The target is a SAM-dependent methyltransferase.

Target sequence: MLGPNAMYLIEILCEKMDLKPGMRVLDMGCGMGLTSIFLAKEFGVTVFANDLWISPTDNYRRFVEMKVEDKVFPIRAEAHGLPYAENYFDAAISIDAYHYFGTDEIYFPNYFSKLVKKGGQFGIVSPGLTREFSDGLPEAMKPYWEPDMYCFHSAKWWQDLWQKTGIVDVTYAENIEDGKEIWRSTADFDLHAADSEDYLTLIAMTATKK

Starting minibinder: MSEYAAEAISKVMDAAEKGESAAEILDLFDKETERLRERWEKHNISEERRKRDKKALRRLLRIVIELLAAR

Predicted structure:
């Protein structure tokens, strides 16, 4: 969805995190692995680059080309069946992916949160809303609204979802500055044109595991 | 950003524009980053200036990764 902008988004997200050399990081929904390459080279972290769709062979070739194959490891696994020990990671990050599998009340407490050490970090960036729809989806947006877009939520909504688990302290939950502009520059052009009340944006959230 | 960071950025972008290999460009980036760190220590560069240089190089890394992936 956000394609080339994922790199800008990981840069913004990481400013709200405290990644240090030697940490082990999960990049959940890494796509072509560019965010994973960035993490490894910029912060000196080891990255497990997890994606359901892009083959580990294709991503490995890219990691070798980018000279990070000793730090970045491609894994293909579905979000509910990740092949990692509990408390394995110092941080888990998901850019433009978490919203597809993490909107229910079950996923975070039973799956994602278990992978990160006590005191470890979480970070997500997602297409989202400036505020929840109080009077339903605006009429102008309906022709362009697809079923999977109901996963778009406000930063507050995401904050409440994770906070109520008692597992984390949410440390940052905001709209990304220029988030609508970033999003509409690459995707969903008609939807954005219909969004006269400025509902669409990008959100970023970070949290620390208790 | 410092003149040292600007020099590093110029070198890496020139290599990318000339179509050098991903390995060559990334090796150059690493070399210039290490040279910049050595210059910070040698010239006792302030932490504030180092932070600005780090941000500039972070943006360069993002651009380089995107350019190389688009090839």
């Amino acid at each position: 969805m956000l394609g080339p902008n994922a790199m800008y988004l990981i840069e913004i997200l990481c400013e709200k995190m405290d990644l240090k050399p030697g940490m082990r990081v999960l990049d959940m929904g890494c796509g072509m692995g560019l965010t994973s390459i960035f993490l490894a080279k910029e912060f000196g972290v080891t990255v497990f680059a997890n994606d359901l769709w892009i083959s580990p062979t294709d991503n490995y070739r890219r990691f070798v080309e980018m000279k990070v194959e000793d730090k970045v490891f491609p894994i293909r696994a579905e979000a509910h069946g990740l092949p990692y020990a509990e408390n394995y990671f110092d941080a888990a990050i998901s850019i433009d992916a978490y919203h597809y599998f993490g909107t229910d009340e079950i996923y975070f407490p039973n799956y994602f949160s278990k992978l990160v050490k006590k005191g470890g970090q979480f970070g997500i960036v997602s297409p989202g809303l400036t505020r929840e729809f109080s009077d339903g989806l605006p009429e102008a947006m309906k022709p362009y609204w697809e079923p999977d877009m109901y996963c778009f939520h406000s930063a507050k909504w995401w904050q409440d979802l994770w906070q109520k688990t008692g597992i984390v302290d949410v440390t940052y939950a905001e709209n990304i500055e220029d988030g609508k502009e970033i999003w509409r520059s690459t995707a969903d052009f008609d939807l954005h044109a219909a969004d006269s009340e400025d509902y669409l944006t990008l959100i970023a959230m970070t949290a620390t595991k208790k | 950003m410092s003149e040292y960071a600007a020099e590093a950025i110029s070198k890496v972008m020139d290599a990318a524009e000339k179509g050098e290999s991903a390995a060559e460009i990334l090796d150059l980036f690493d070399k210039e980053t290490e040279r910049l760190r050595e210059r910070w220590e040698k010239h006792n560069i302030s932490e504030e200036r180092r932070k600005r240089d780090k941000k500039a190089l972070r943006r360069l890394l993002r651009i380089v990764i995107e350019l190389l992936a688009a090839r």

All structures and binding effects described here come from computation, not from experiment.

## Mutant 1: positions 22, 58 and 66

The A22→L + R58→E + E66→A mutant is predicted to bind far worse than its parent, the starting design, which is kept. In the parent, A22 touches target E65, E66 touches target M7, and R58 lies against target E11, F38, E42 and F43, forming a salt bridge with E42. The mutant cannot be placed reliably. Reversing a charge beside two glutamates probably causes repulsion, though the other mutations may contribute.

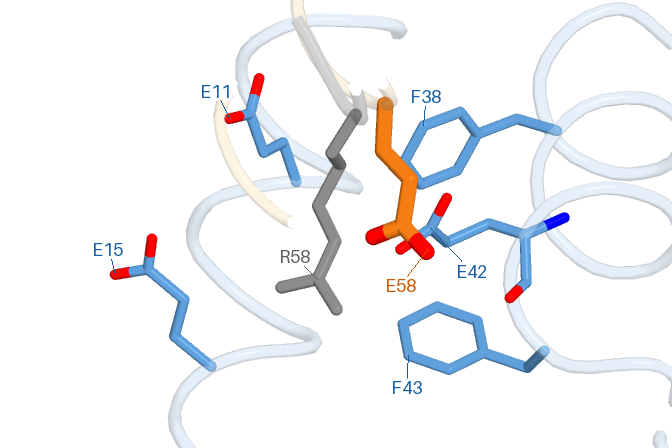
R58→E overlaid on the parent's pose near target E11, F38, E42 and F43, with the old side chain gray, the new one orange and target residues blue. Throughout, dashed lines are the polar contacts of just the one model drawn; the text counts only contacts that most of the models share.

## Mutant 2: position 26

Against the parent, L26→A comes out worse in predicted binding and is dropped. L26, on helix 2, rests against target K41 and M66. With alanine, no dependable complex emerges, suggesting that a methyl group is too short to fill this space.

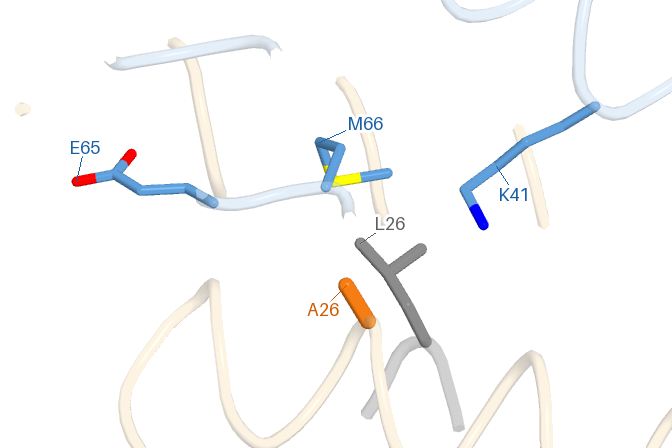
L26→A beside target K41, E65 and M66.

## Mutant 3: positions 27, 30 and 65

Assessed for binding, D27→F + D30→E + I65→V is expected to hold the target far less strongly than the parent. The parent's D27 and D30 form salt bridges with target K67 and K41 respectively, while I65 sits among target M7, L34, I37 and F38. The mutant's placement is uncertain. It removes one charge, shifts another and shrinks a hydrophobic side chain, and any of these could matter.

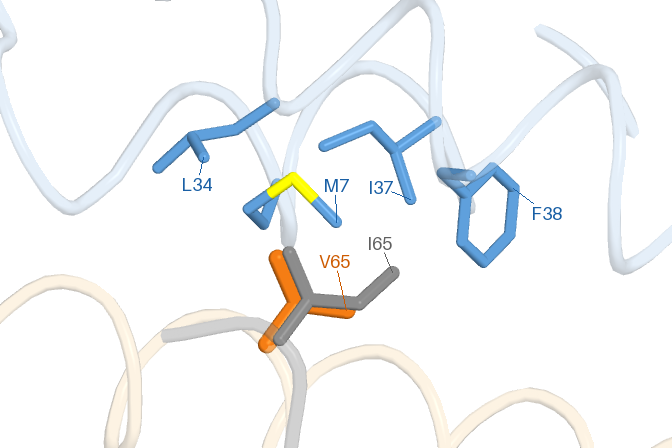
I65→V among target M7, L34, I37 and F38.

## Mutant 4: positions 22, 58 and 66

The A22→R + R58→Y + E66→D mutant is predicted to bind far worse. It has no trustworthy bound structure, so the fate of the contacts with target E65 and M7 is unknown. Tyrosine cannot reproduce the salt bridge from R58 to target E42, a plausible cost shared with mutant 1, but neither mutant isolates position 58.

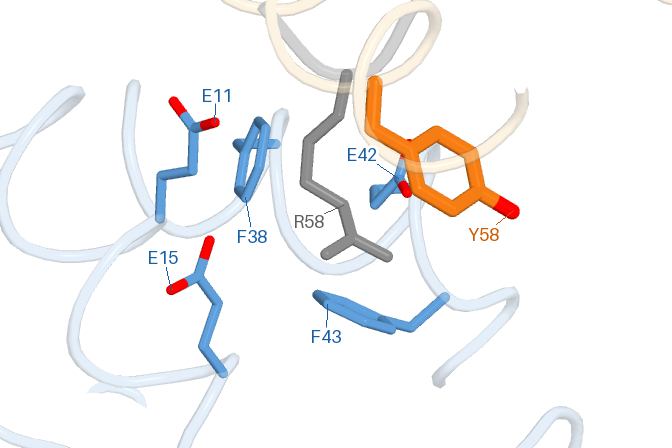
R58→Y overlaid on the parent's pose near target E11, F38, E42 and F43.

## Mutant 5: position 61

Compared with the parent, L61→I is about equivalent in computed binding, so leucine stays. Both isomers reach target F38, K41 and E42 from helix 3, which may explain the tolerance. Elsewhere, binder A22 loses touch with target E65, and binder L26 with target K41, at no evident cost.

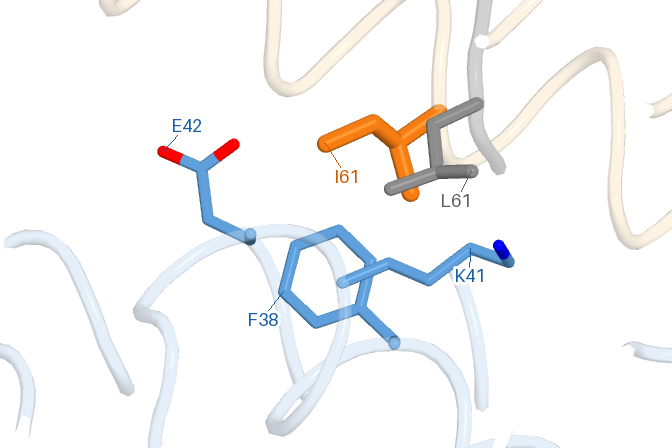
L61→I against target F38, K41 and E42.

## Mutant 6: position 65

For I65→M, modelled binding is far weaker than the parent's. Isoleucine on helix 3 fits among target M7, L34, I37 and F38, whereas the methionine mutant finds no reliable binding arrangement. Both residues are hydrophobic, so the patch probably prefers a compact, branched shape to a long, flexible one.

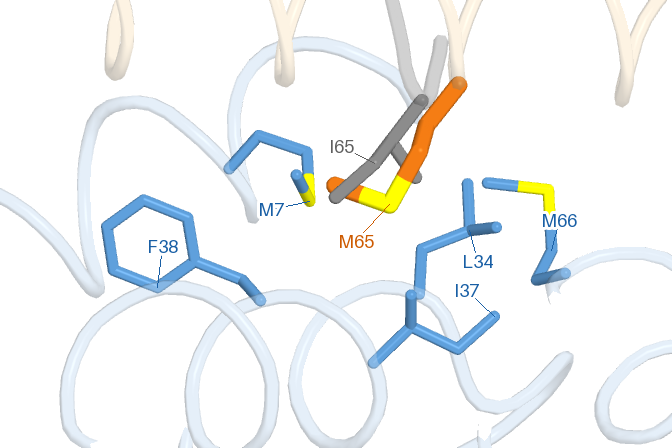
I65→M among target M7, L34, I37, F38 and M66.

## Mutant 7: position 66

The E66→L mutant is predicted to bind the target better and becomes the parent. Glutamate at this helix 3 position touches target M7 without forming a salt bridge to the target. Leucine keeps that contact and adds target P4. A nonpolar side chain likely suits these nonpolar neighbours better than a charge does.

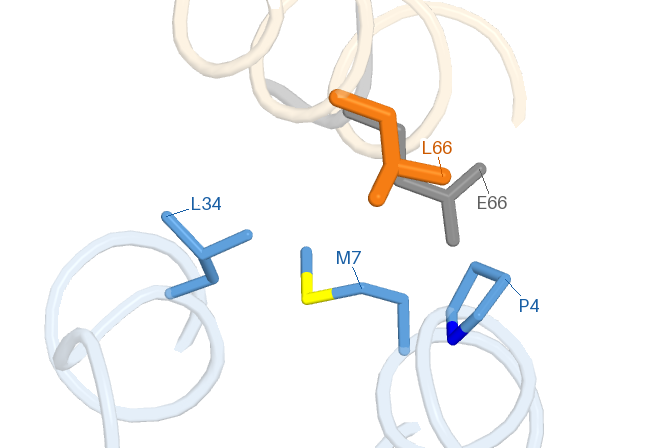
E66→L near target P4, M7 and L34.

## Mutant 8: position 65

Set against the new parent, I65→F is far worse in predicted binding. The contacts of I65 with target M7, L34, I37 and F38 give way to an uncertain placement, perhaps because the ring is too bulky. Together with the methionine result, this points to a close shape requirement, and isoleucine stays.

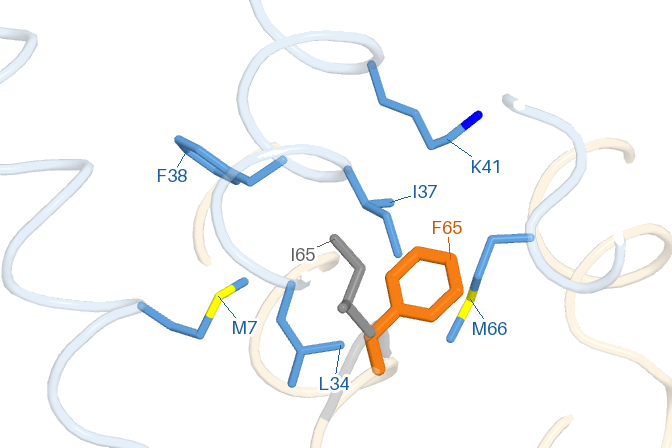
I65→F overlaid on the parent's pose among target M7, L34, I37 and F38.

## Mutant 9: position 26

With L26→M, binding is computed to be stronger than the parent's, and the mutation is carried forward. Methionine keeps leucine's contact with target M66 but gives up target K41, while a hydrogen bond appears between the backbones of binder A23 and target E65. Its flexibility may let helix 2 settle more favorably while supplying bulk that alanine lacks.

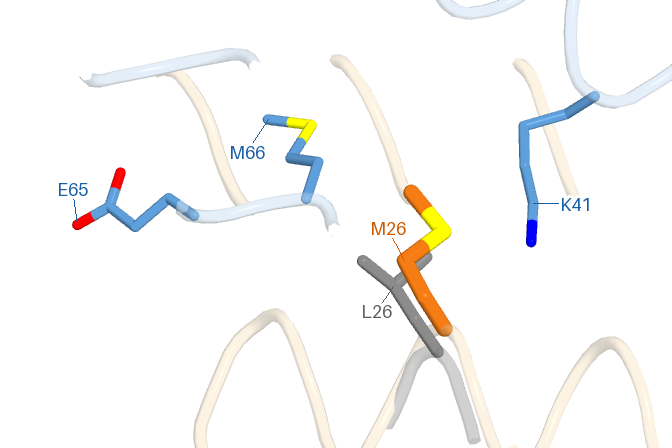
L26→M beside target K41, E65 and M66.

## Mutant 10: position 23

The A23→D mutant is predicted to bind worse. Like alanine, aspartate makes the backbone hydrogen bond to target E65 and touches target K67, and binder I65 even gains a contact with target M66. The contacts do not explain the decline, though a negative charge near target E65 could be unfavorable.

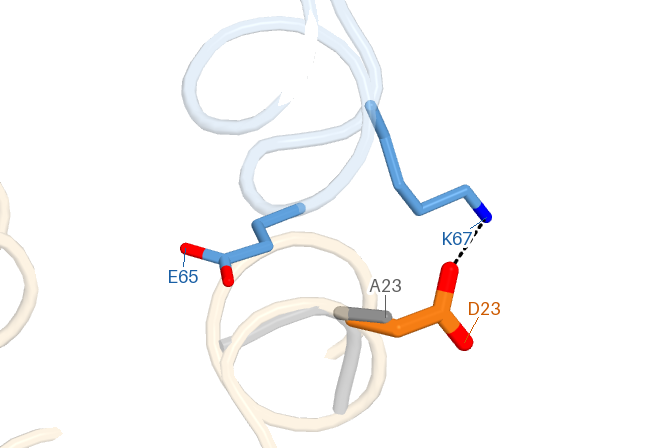
A23→D next to target E65 and K67.

## Mutant 11: position 69

Relative to the parent, A69→Y fares worse in modelled binding. Alanine, near the end of helix 3, touches target L34, and tyrosine also reaches target M32 and R62. Meanwhile, the binder's own R62 stops packing against target E11 and F38. The large ring may gain its contacts by disturbing the fit further along the helix.

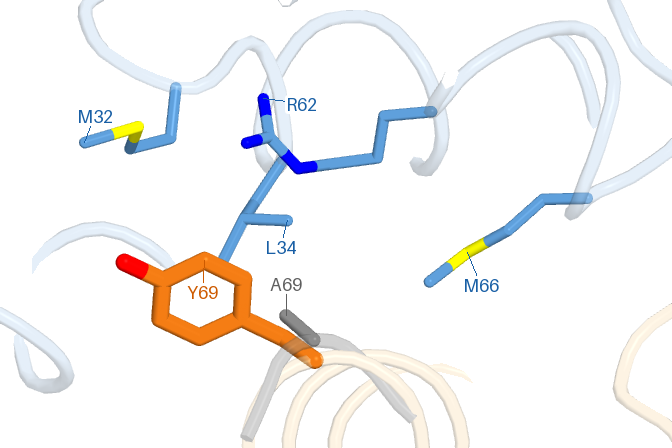
A69→Y near target M32, L34, R62 and M66.

## Mutant 12: position 25

For I25→V, binding is expected to be about as strong as the parent's, and isoleucine is kept. Neither residue makes a lasting target contact from this helix 2 position, which probably explains why trimming it matters little. Binder R58 loses its packing against target E11 without apparent penalty.

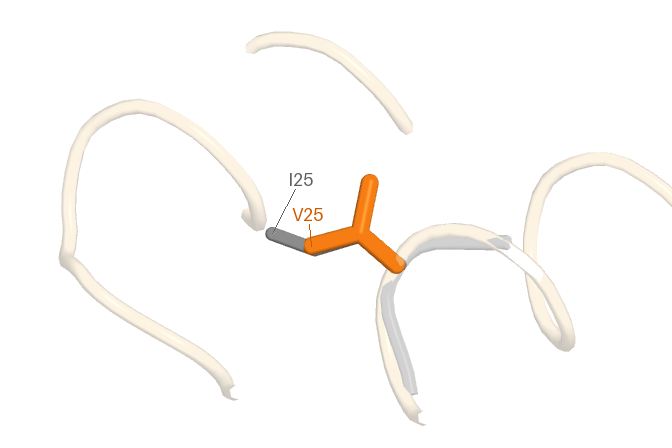
I25→V, with no target residue close enough to show.

## Mutant 13: position 68

The L68→F mutant is predicted to bind far worse. Both side chains meet target M66 from helix 3, but the mutant loses the backbone hydrogen bond between binder A23 and target E65, along with the packing of binder R62 against target E11. The larger ring may wedge neighbouring parts of the interface apart.

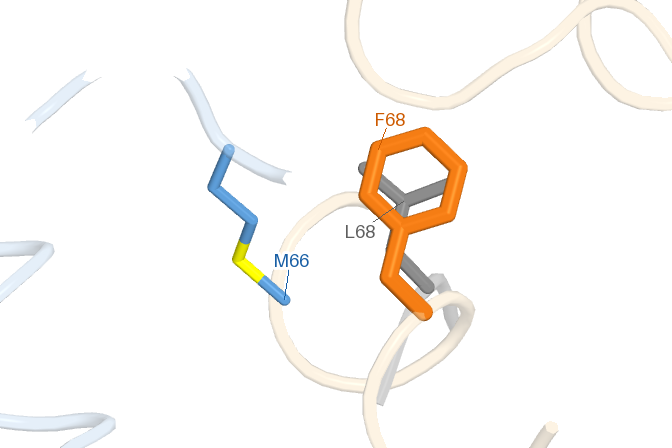
L68→F against target M66.

## Mutant 14: positions 26, 59 and 69

Next to the parent, M26→F + R59→P + A69→Y is far worse in computed binding. F26 adds target K41 to the M66 contact, and Y69 spreads from target L34 onto G3, P4 and M32. However, P59 loses arginine's glancing contact with target E11, binder A23 loses its hydrogen bond to target E65, and binder A23 and D27 no longer pack against target K67. Proline may distort helix 3, and A69→Y is already unfavorable alone, but their shares cannot be separated.

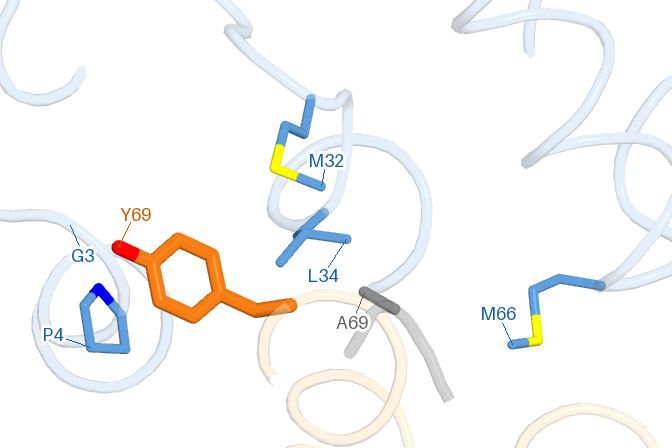
A69→Y near target G3, P4, M32 and L34.

## Mutant 15: positions 29, 42 and 54

Assessed for binding, F29→W + K42→E + K54→R is expected to hold the target more strongly than the parent, and all three mutations are carried forward. On helix 2, W29 grazes target K41 and E42, where phenylalanine makes no consistent contact. Binder positions 42 and 54 lack stable target contacts before and after. Elsewhere, binder M26 gains packing against target K41, and binder R58 against target F38. The gain may reflect a subtle reseating of the helices, with no single mutation clearly responsible.

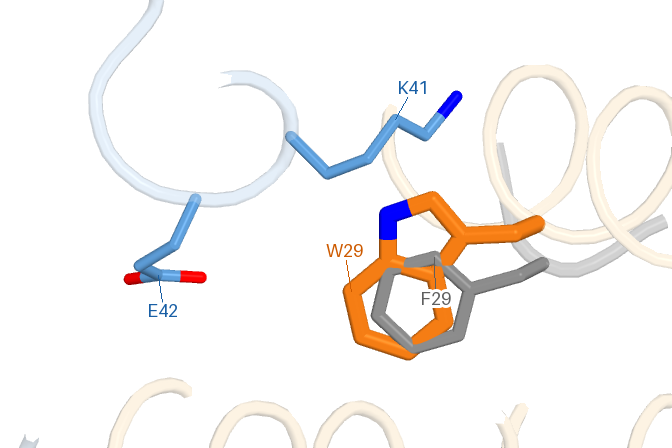
F29→W beside target K41 and E42.

## Mutant 16: positions 2, 23 and 68

The S2→T + A23→D + L68→I mutant is predicted to bind worse than the new parent. Position 2, in a loop, does not engage the target with either residue. I68 meets target M66 more fully than leucine does, and binder I65 also reaches it. D23 still touches target K67 but loses the backbone hydrogen bond to target E65. Because A23→D is unfavorable alone, it is a likely contributor.

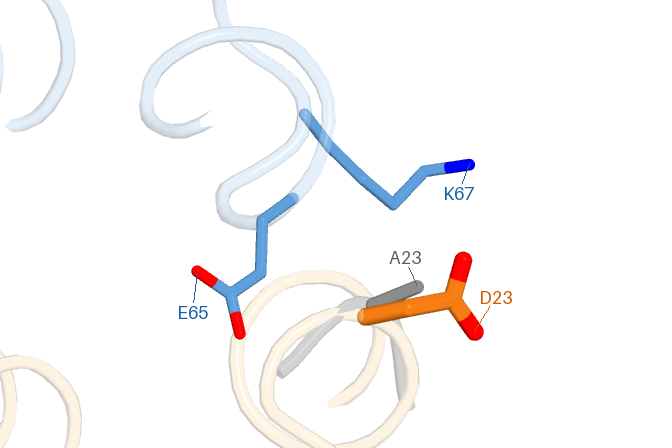
A23→D beside target E65 and K67.

## Mutant 17: position 60

Against the parent, L60→V is roughly equivalent in modelled binding and is not adopted. Although it adjoins the interface residue L61 on helix 3, position 60 makes no persistent target contact with either side chain. Binder R62 loses its packing against target E11, seemingly with little effect.

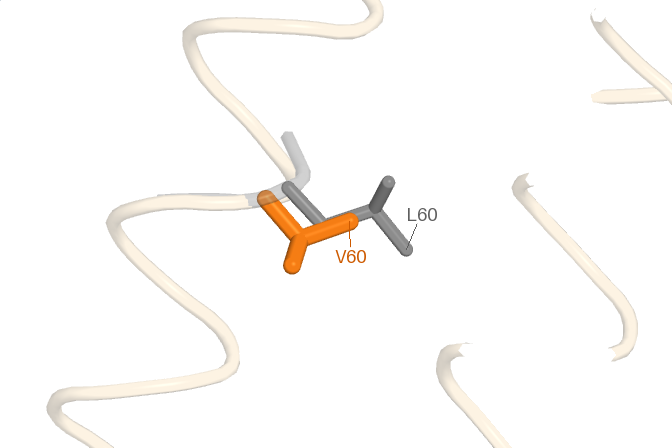
L60→V, with no target residue near enough to draw.

## Mutant 18: position 12

For V12→I, predicted binding is about as strong as the parent's, so valine remains. Neither residue engages the target from helix 1. Binder R62 stops packing against target E11 and F38, which suggests that the same loss in mutant 11 does not by itself explain that decline.

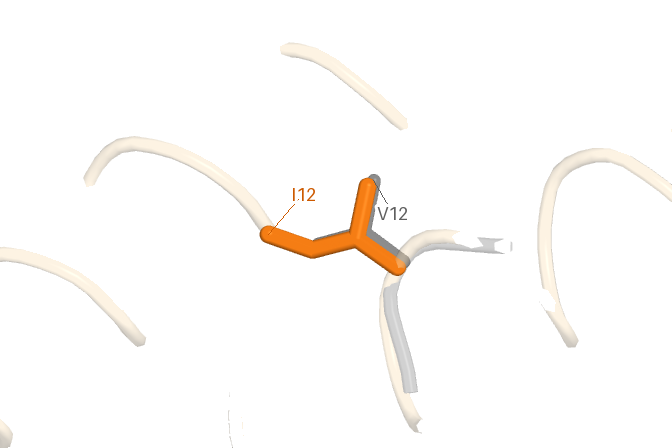
V12→I, with no target residue in close range.

## The resulting design

The best design is mutant 15, which carries L26→M + F29→W + K42→E + K54→R + E66→L. It is predicted to bind far better than the start, and its interface is modelled with confidence.

Final sequence: MSEYAAEAISKVMDAAEKGESAAEIMDLWDKETERLRERWEEHNISEERRKRDRKALRRLLRIVILLLAAR

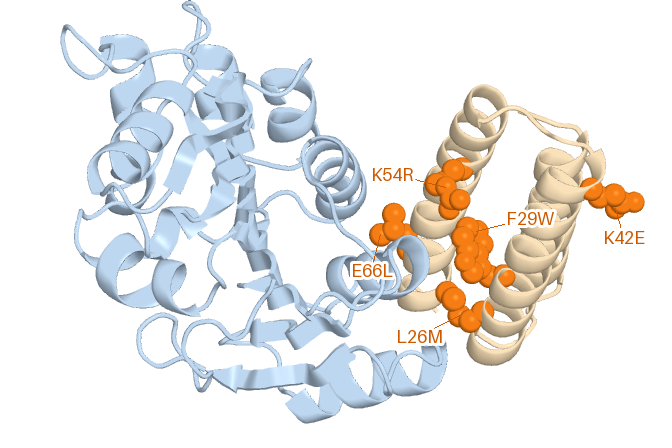
The final complex, with the target pale blue, the binder pale orange and the side chains that differ from the start as orange spheres.

## What this target wants

The predictions favor a hydrophobic centre on binder helix 3. Position 65 wants isoleucine against target M7, L34, I37 and F38, and position 66 does better with leucine than glutamate against target P4 and M7. Position 61 accepts leucine or isoleucine, and a small alanine suits position 69. On helix 2, the favored residues are methionine at 26, against target K41 and M66, and alanine at 23, whose backbone bonds to target E65. W29, E42 and R54 on the binder are supported only as a set.

Salt bridges surround this centre. Binder D27 and D30 pair with target K67 and K41, and binder K55, R58 and R62 with target E15, E42 and E11, respectively. Keeping these charges looks prudent, although none is tested alone.

The predictions argue against methionine or phenylalanine at 65, phenylalanine at 68, tyrosine at 69, alanine at 26 and aspartate at 23, and, less directly, against proline within helix 3. Conservative mutations at 12, 25 and 60 change little. Extra contacts alone do not ensure better predicted binding, since a new side chain apparently must also preserve the fit of its neighbours.